# Substitutions in a nanobody against a molybdopterin synthase subunit

The target was a bacterial molybdopterin synthase sulfur carrier subunit.

Target sequence: MTVTVRVPAALRALAGGRSELAAPAGRLRDVLDAVGRESPALLERVVDAGALRRHVNVFVNDEDVRFRELLDTPVRDGDRVTIVPAIGGGW

Starting nanobody sequence: QVQLVESGGGVVQAGGSLRLSCAASGSTSSIERMAWYRQAPGNVRRLVAAINTGSGSTNYEDSVRGRFTISRDNAENTVSLQMNSLKPEDTAIYYCNVLLLDRVRNTYYNSWGQGTQVTVSS

Structure prediction before any mutation:
């Protein structure tokens, strides 16, 4: 049971230089919380007080979660979560 | 805070049409996107259509593309969903949704309507 979290080059220093992290399936908030237990600075760049920050975009299998349930978006085994720095506040 | 008021649901025969409407009030300048979602019995709520309030770009679920049209009126902060060529598979509760930007925290949050039933009989 594995979710792959892809970390953009600009943020890899916050993940110990890793480009991919593993997490268990669940809601996106649970996936990001699991990542944040190993890389808390990375979590802080994505989430503030349980809400998705404007200056990063998060995708589940190429779907922007702003068009889904934000941090309540379901993430299943084998899914890919991609974190992307947002230019100009998103799309 | 944004309040959403939905209207236009009902019962229609297959092949028919309905127009859903959703009026947003309150702190509407923070709305970044307006959308319709639907939830059929026993299923998760899924996006049907969305419209970006800045660019006007639209996005549709594949199964409704070409049959449904989302549109909005900026002056009244109203989003509508024109649903044509309705099928029994379109039967669901339809929810209005807005994506909001909290400009103090620079974070996103959602606001949801209470839903309106659409039933398509065969």
């Amino acid at each position: 049971m594995t979710v792959t979290v892809r970390v953009p080059a600009a943020l890899r220093a916050l993940a110990g230089g890793r480009s991919e992290l593993a997490a268990p399936a669940g809601r996106l908030r649970d996936v990001l919380d699991a990542v944040g237990r190993e890389s808390p600075a990375l979590l802080e760049r994505v989430v503030d007080a349980g809400a998705l920050r404007r200056h990063v975009n998060v995708f589940v299998n190429d779907e922007d979660v702003r068009f889904r349930e934000l941090l309540d978006t379901p993430v299943r085994d084998g899914d890919r979560v991609t974190i992307v720095p947002a230019i100009g506040g998103g799309w | 805070q944004v309040q959403l008021v939905e209207s236009g649901g009902g019962v229609v025969q297959a092949g028919g049409s309905l127009r859903l409407s959703c009026a947003a009030s309150g702190s509407t300048s923070s709305i970044e996107r307006m959308a319709w979602y639907r939830q059929a019995p026993g299923n998760v709520r899924r996006l049907v259509a969305a419209i970006n309030t800045g660019s006007g770009s639209t996005n549709y679920e594949d199964s409704v593309r070409g049959r449904f049209t989302i549109s909005r009126d900026n002056a009244e902060n109203t989003v509508s969903l024109q649903m044509n060529s309705l099928k029994p598979e379109d039967t669901a509760i339809y929810y209005c949704n807005v994506l909001l930007l909290d400009r103090v925290r620079n974070t996103y949050y959602n606001s949801w309507g209470q839903g309106t039933q659409v039933t398509v009989s065969s």

All structures and binding outcomes here were computed, not measured.

## CDR3 along the target's loop

The first candidate carried p.Thr107Trp in CDR3 (numbering runs sequentially along each chain), and predicted binding worsened sharply relative to the starting design. The binder's Thr107 had rested against Ala51, Leu52 and Arg53 in a target loop. With tryptophan there, no reliable bound arrangement emerged, leaving no new contacts to inspect. The bulky indole may simply not have fitted where threonine lay.

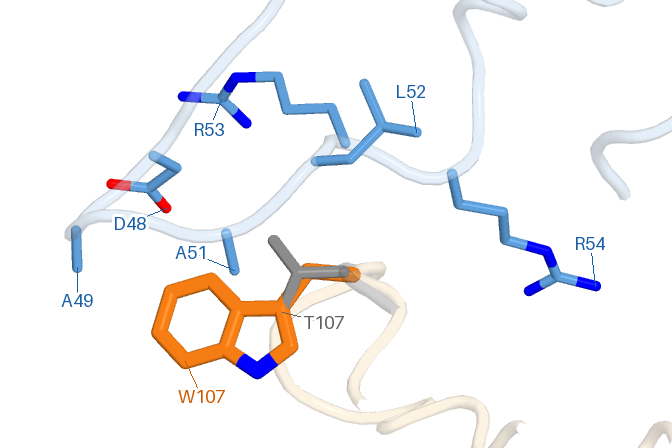
The p.Thr107Trp site, with the old side chain in gray, the new one in orange, and target residues including Ala51, Leu52 and Arg53 in blue. The close-ups each come from a single predicted structure, whose polar contacts are dashed; a bond that most other predictions lack is treated as absent in the text.

For p.Arg105Gln + p.Thr107Trp, predicted binding to the target was far lower than for the starting design. Neutral glutamine could not preserve the salt bridge from the binder's Arg105 to the target's Asp48, and again the complex could not be modelled with confidence. Since Trp107 had been enough to cause that alone, this candidate said little about the value of the salt bridge.

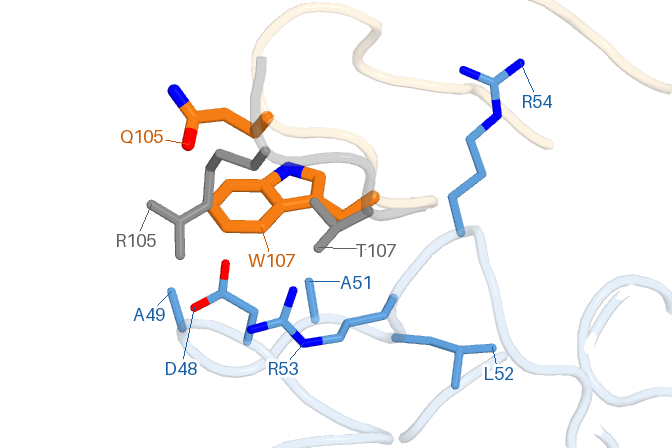
The p.Arg105Gln + p.Thr107Trp pair beside target residues Asp48, Ala49 and Ala51 through Arg54.

Judged against the running best, still the starting design, p.Tyr108Trp conferred greatly improved predicted binding. The binder's Tyr108 had made a backbone-to-backbone hydrogen bond with the target's Leu52 while lying against target residues Leu52, Arg54, Arg66 and Leu70. Tryptophan kept all of this and also reached the target's Gly89. A hydrogen bond to the target's Arg66 disappeared, as did contact between the binder's Ala50 and the target's Phe67.

Leucines and the long stems of arginines make good surroundings for a broad aromatic ring, so filling this site more fully probably outweighed those losses. This candidate became the running best.

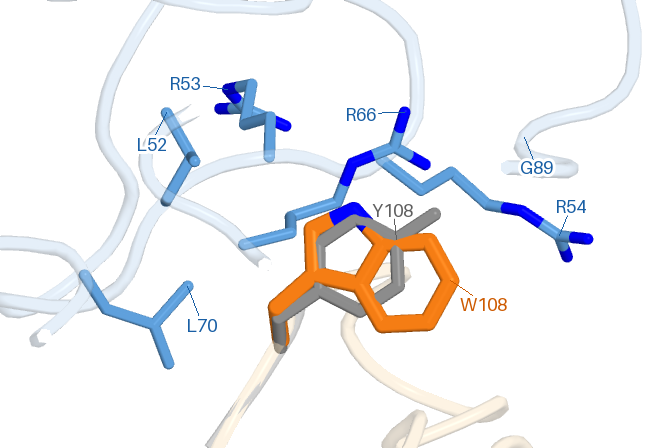
The p.Tyr108Trp substitution among target residues Leu52, Arg54, Arg66, Leu70 and Gly89.

Predicted binding with p.Asn106Glu held about level. Like asparagine, glutamate at this CDR3 position paired its backbone with that of the target's Arg54 and lay against both Arg54 and the neighbouring His55. Its other hydrogen bond moved from Arg54 to His55. An acid near arginine might seem attractive, but no salt bridge appeared, and the exchange looked like an even trade. Asn106 stayed.

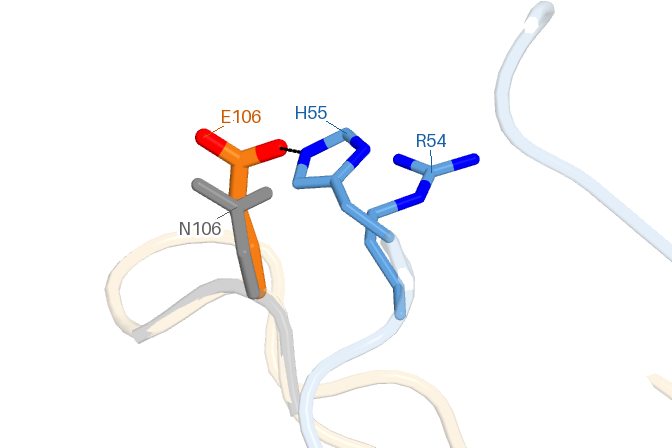
The p.Asn106Glu substitution next to the target's Arg54 and His55.

For p.Arg103Gly + p.Tyr109Phe, both in CDR3, computed binding was steady. The binder's Arg103 had put a positive charge near the target's Arg54, whereas glycine made no lasting contact. Binder position 109 only grazed the target's Leu70 with either ring. Any relief from repulsion was apparently small or offset, perhaps by glycine's flexibility, and neither substitution was kept.

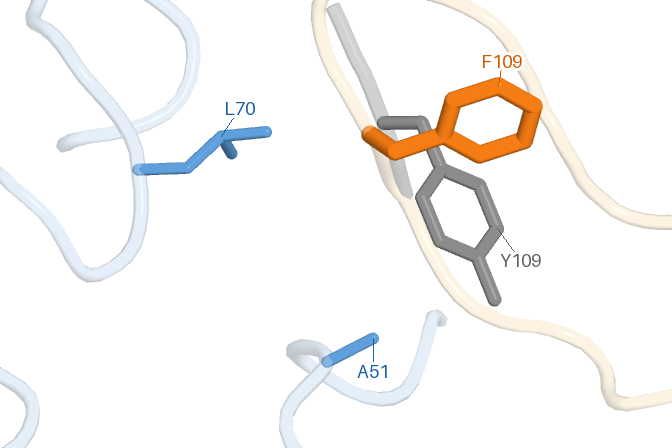
The p.Tyr109Phe substitution with the target's Ala51 and Leu70.

Against the running best, p.Leu101Asp conferred greatly diminished predicted binding and was dropped. Leu101 in CDR3 had leaned on the target's Arg54, and aspartate kept that contact while adding a salt bridge. However, the binder's Asn106 lost its packing and a hydrogen bond with Arg54, and the binder's Leu47 lost contact with the target's Phe67. The carboxylate may have drawn Arg54 out of a better arrangement, or cost more to strip of water than the salt bridge repaid.

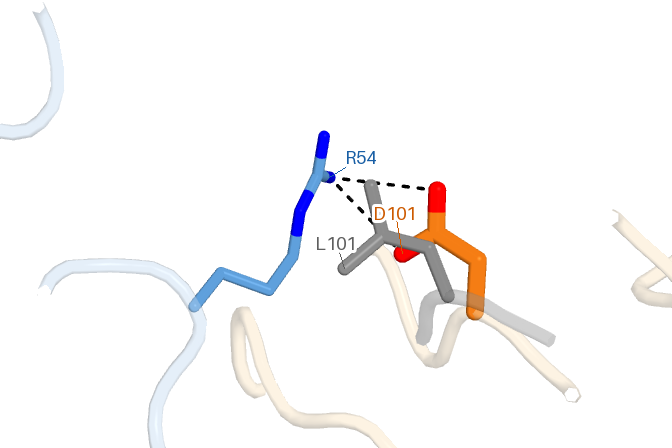
The p.Leu101Asp substitution beside the target's Arg54.

Modelled binding with p.Asn106Tyr held, leaving the running best unchanged. Tyrosine retained the backbone pairing and packing with the target's Arg54, but gave up the additional hydrogen bond to it and the contact with the target's His55. Meanwhile, the binder's Arg105 met the target's Ala49, and the binder's Arg103 no longer sat near Arg54. Together with the glutamate result, this suggested that position 106 contributed mainly through its backbone.

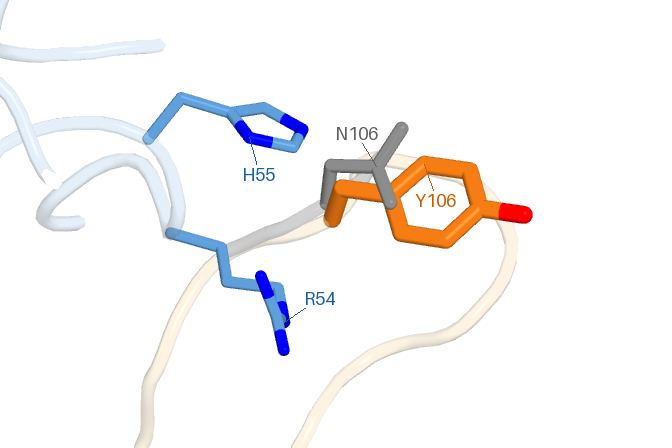
The p.Asn106Tyr substitution with the target's Arg54 and His55.

## Around the target's helix and Trp91

For p.Asn110His, predicted binding to the target was lower, and the substitution was set aside. Asn110, late in CDR3, had touched the target's Leu70. Histidine kept that contact and added hydrogen bonds to the backbone of Arg66 and Arg68 in the target's helix, while the binder's Arg105 gained one to the backbone of the target's Ala49. Yet the binder's Leu99 and Trp108 both lost their contact with Leu70. That hydrophobic packing was plausibly worth more than the new polar bonds.

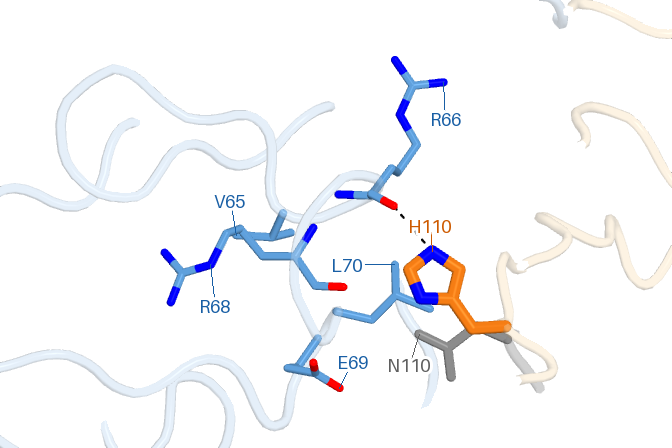
The p.Asn110His substitution near target residues Arg66, Arg68, Glu69 and Leu70.

Compared with the running best, p.Glu32Gln + p.Tyr109His conferred improved predicted binding. Position 32 in CDR1 only brushed the target's Trp91 before and after. The binder's His109 skimmed the target's Leu70, as tyrosine had, and now its Ala51 too. Such marginal contacts did not explain the gain, and neither substitution was tested alone. Both were carried forward alongside Trp108.

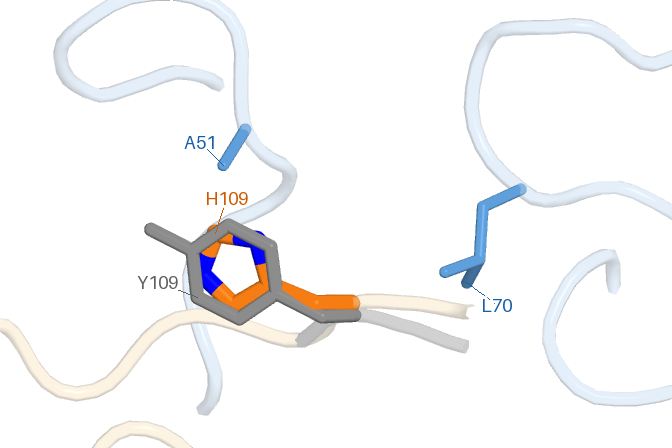
The p.Tyr109His substitution with the target's Ala51 and Leu70.

Predicted binding with p.Asn110Met improved on that new running best. Where the binder's asparagine had met only the target's Leu70, methionine also lay against Arg66 and Glu69 of the target's helix. Unlike histidine, it cost its neighbours none of their contact with Leu70. A flexible, nonpolar side chain could probably follow this surface without disturbing the packing around it. Met110 joined the running best.

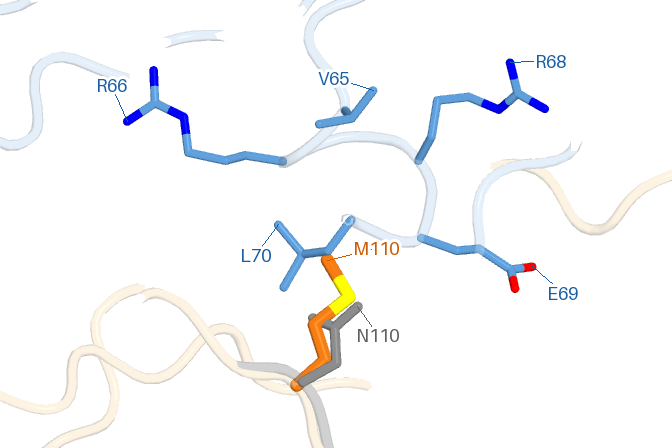
The p.Asn110Met substitution beside target residues Arg66, Glu69 and Leu70.

For p.Asn52Val in CDR2, computed binding was essentially unchanged. The binder's Asn52 had rested on the target's Trp91, while valine found no consistent partner. Elsewhere, the binder's Leu47 gained contact with the target's Phe67. Either the lost contact mattered little or the new one compensated, and Asn52 was retained.

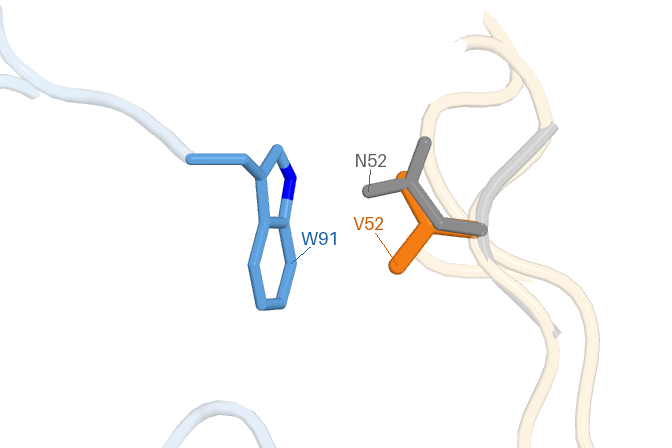
The p.Asn52Val substitution and the target's Trp91.

Judged against the running best, p.Arg105Lys + p.Met110Glu conferred much weaker predicted binding and was discarded. The binder's Arg105 had paired with the target's Asp48, and Met110 had covered the target's Arg66, Glu69 and Leu70. The candidate gave no trustworthy complex for comparison. Lysine preserved the positive charge, whereas glutamate put an acid near the target's Glu69 and nonpolar Leu70. That made Glu110 the likelier culprit on chemical grounds, although the two effects were not separated.

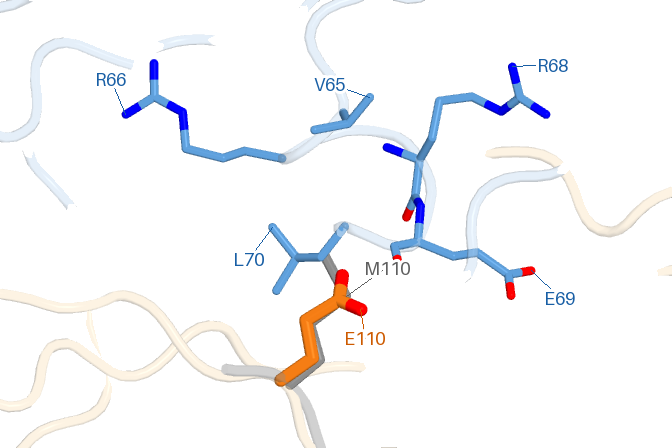
The p.Met110Glu substitution, laid onto the earlier design's pose, with target residues Arg66, Glu69 and Leu70.

Predicted binding with p.Arg33Tyr worsened greatly. Arg33 in CDR1 had hydrogen-bonded to the backbone of the target's Arg66 and lain against its Trp91. Tyrosine did neither and met the target's Phe67 instead, while the binder's framework Arg45 lost its packing against the target's Glu69. A rigid ring apparently could not replace arginine's combination of reach and hydrogen-bond donors, so Arg33 stayed.

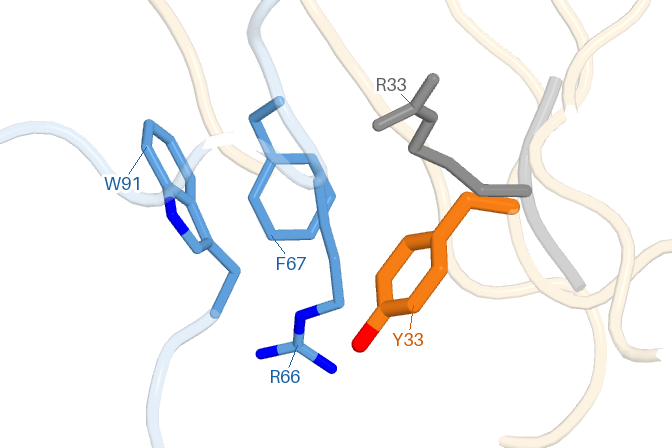
The p.Arg33Tyr substitution among the target's Arg66, Phe67 and Trp91.

For p.Arg33Tyr + p.Leu99Phe, expected binding was also far lower than for the running best. Leu99 in CDR3 had touched the target's Leu70 and shared the target's Trp91 with the binder's Arg33. With both replaced by aromatic residues, the nanobody could not be placed reliably. Phenylalanine evidently did not rescue Tyr33, though its own effect remained unknown, and the pair was dropped.

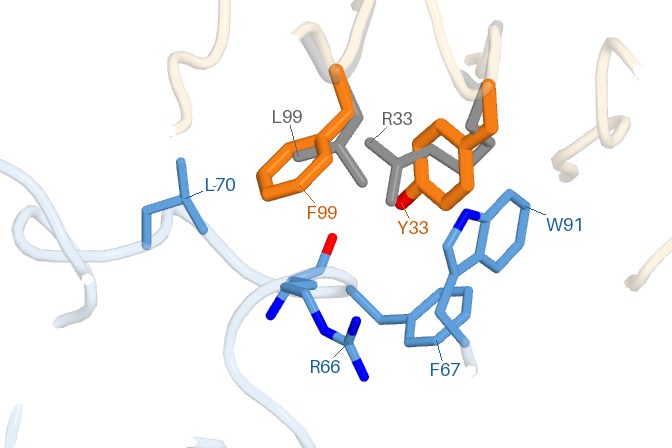
The p.Arg33Tyr + p.Leu99Phe pair, laid onto the earlier design's pose, with target residues Arg66, Phe67, Leu70 and Trp91.

## Positions across the three CDRs

Relative to the running best, p.Ile51Tyr conferred no appreciable change in predicted binding. Neither side chain at this CDR2 position made sustained contact with the target, which probably explained why a much larger residue was tolerated without helping. It was not adopted.

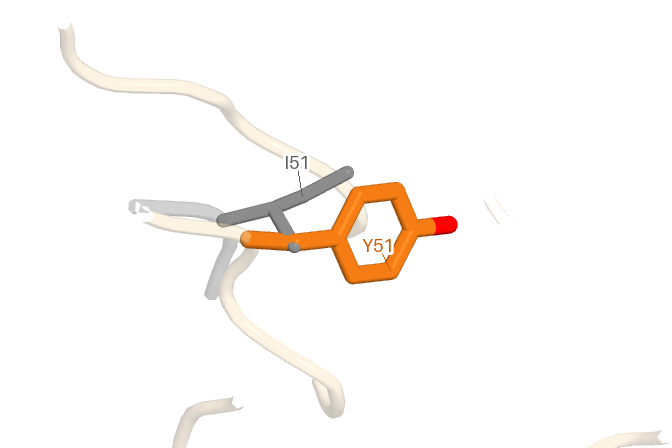
The p.Ile51Tyr substitution, with no target residue close enough to be drawn.

Modelled binding with p.Arg33Met + p.Leu99Asn worsened sharply. The binder's Met33 still touched the target's Trp91 and added Phe67, but lost the hydrogen bond to the target's Arg66 backbone. The binder's Asn99 bonded to that backbone instead, giving up leucine's packing against the target's Leu70 and Trp91. Binder residues Leu47 and Ala50 gained contact with Phe67, and Ala50 with Trp91, while the binder's Arg45 lost its packing against the target's Glu69.

The new contacts seemingly could not make up for the original arrangement. Either substitution could have been responsible, and neither was kept.

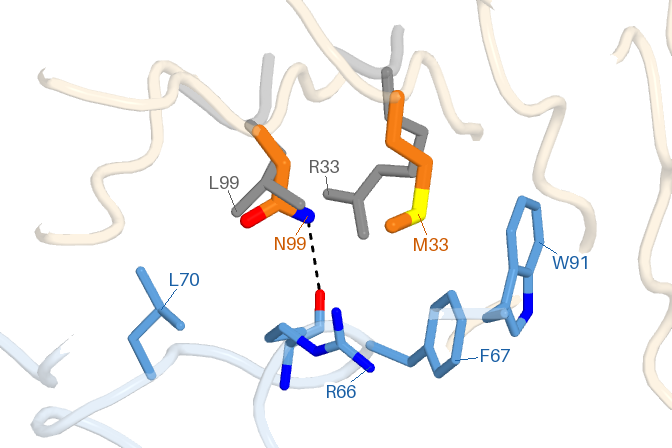
The p.Arg33Met + p.Leu99Asn pair among the target's Arg66, Phe67, Leu70 and Trp91.

For p.Asn59Thr + p.Thr107Tyr, predicted binding was lower, so the running best stood. Position 59 in CDR2 only grazed the target's Phe67 with either residue. In CDR3, Thr107 had contacted the target's Ala51 and Leu52, but tyrosine kept only Ala51. This echoed the trouble with tryptophan and suggested a poor fit for large rings at 107, although a contribution from Thr59 could not be excluded.

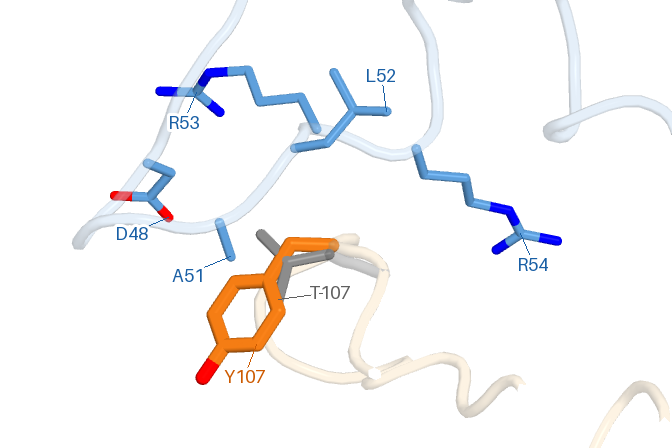
The p.Thr107Tyr substitution beside target residues Asp48 and Ala51 through Arg54.

## The interface as a whole

The overall best design carried p.Glu32Gln + p.Tyr108Trp + p.Tyr109His + p.Asn110Met. It was predicted to bind far better than the starting nanobody, and its interface was modelled with confidence.

Final sequence: QVQLVESGGGVVQAGGSLRLSCAASGSTSSIQRMAWYRQAPGNVRRLVAAINTGSGSTNYEDSVRGRFTISRDNAENTVSLQMNSLKPEDTAIYYCNVLLLDRVRNTWHMSWGQGTQVTVSS

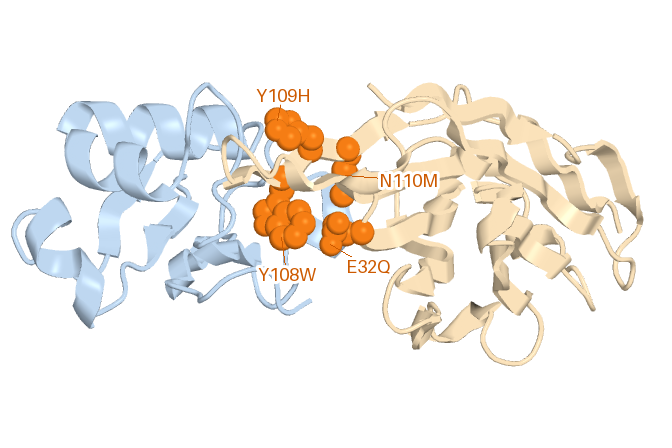
The whole final complex, with the target in pale blue, the binder in pale orange, and side chains that differ from the start as orange spheres.

The predictions favored a binder that gripped both the target's loop around Leu52 and Arg54 and its helix beside Leu70. CDR3 held the loop through backbone hydrogen bonds from positions 106 and 108, supported by Leu101 against the target's Arg54 and Arg105 paired with its Asp48. The framework contributed too, although it was never varied: the binder's Tyr37 bonded to the helix backbone, its Arg45 and Trp112 met the target's Glu69, and its Arg46 paired with the target's Glu63.

The clearest predicted preferences in the binder were a broad aromatic tryptophan at 108 and a flexible, nonpolar methionine at 110. The models also favored keeping arginine at 33, compact threonine at 107 and leucine at 101, with less direct support for leucine at 99. Gln32 and His109 helped as a pair for unclear reasons, while positions 51, 52 and 106 tolerated what was tried.

The predictions argued against large rings at binder positions 33 and 107, and against an acid at 101 or, probably, 110. They also disfavored adding a hydrogen bond or salt bridge at the expense of existing packing around the target's Arg54 and Leu70.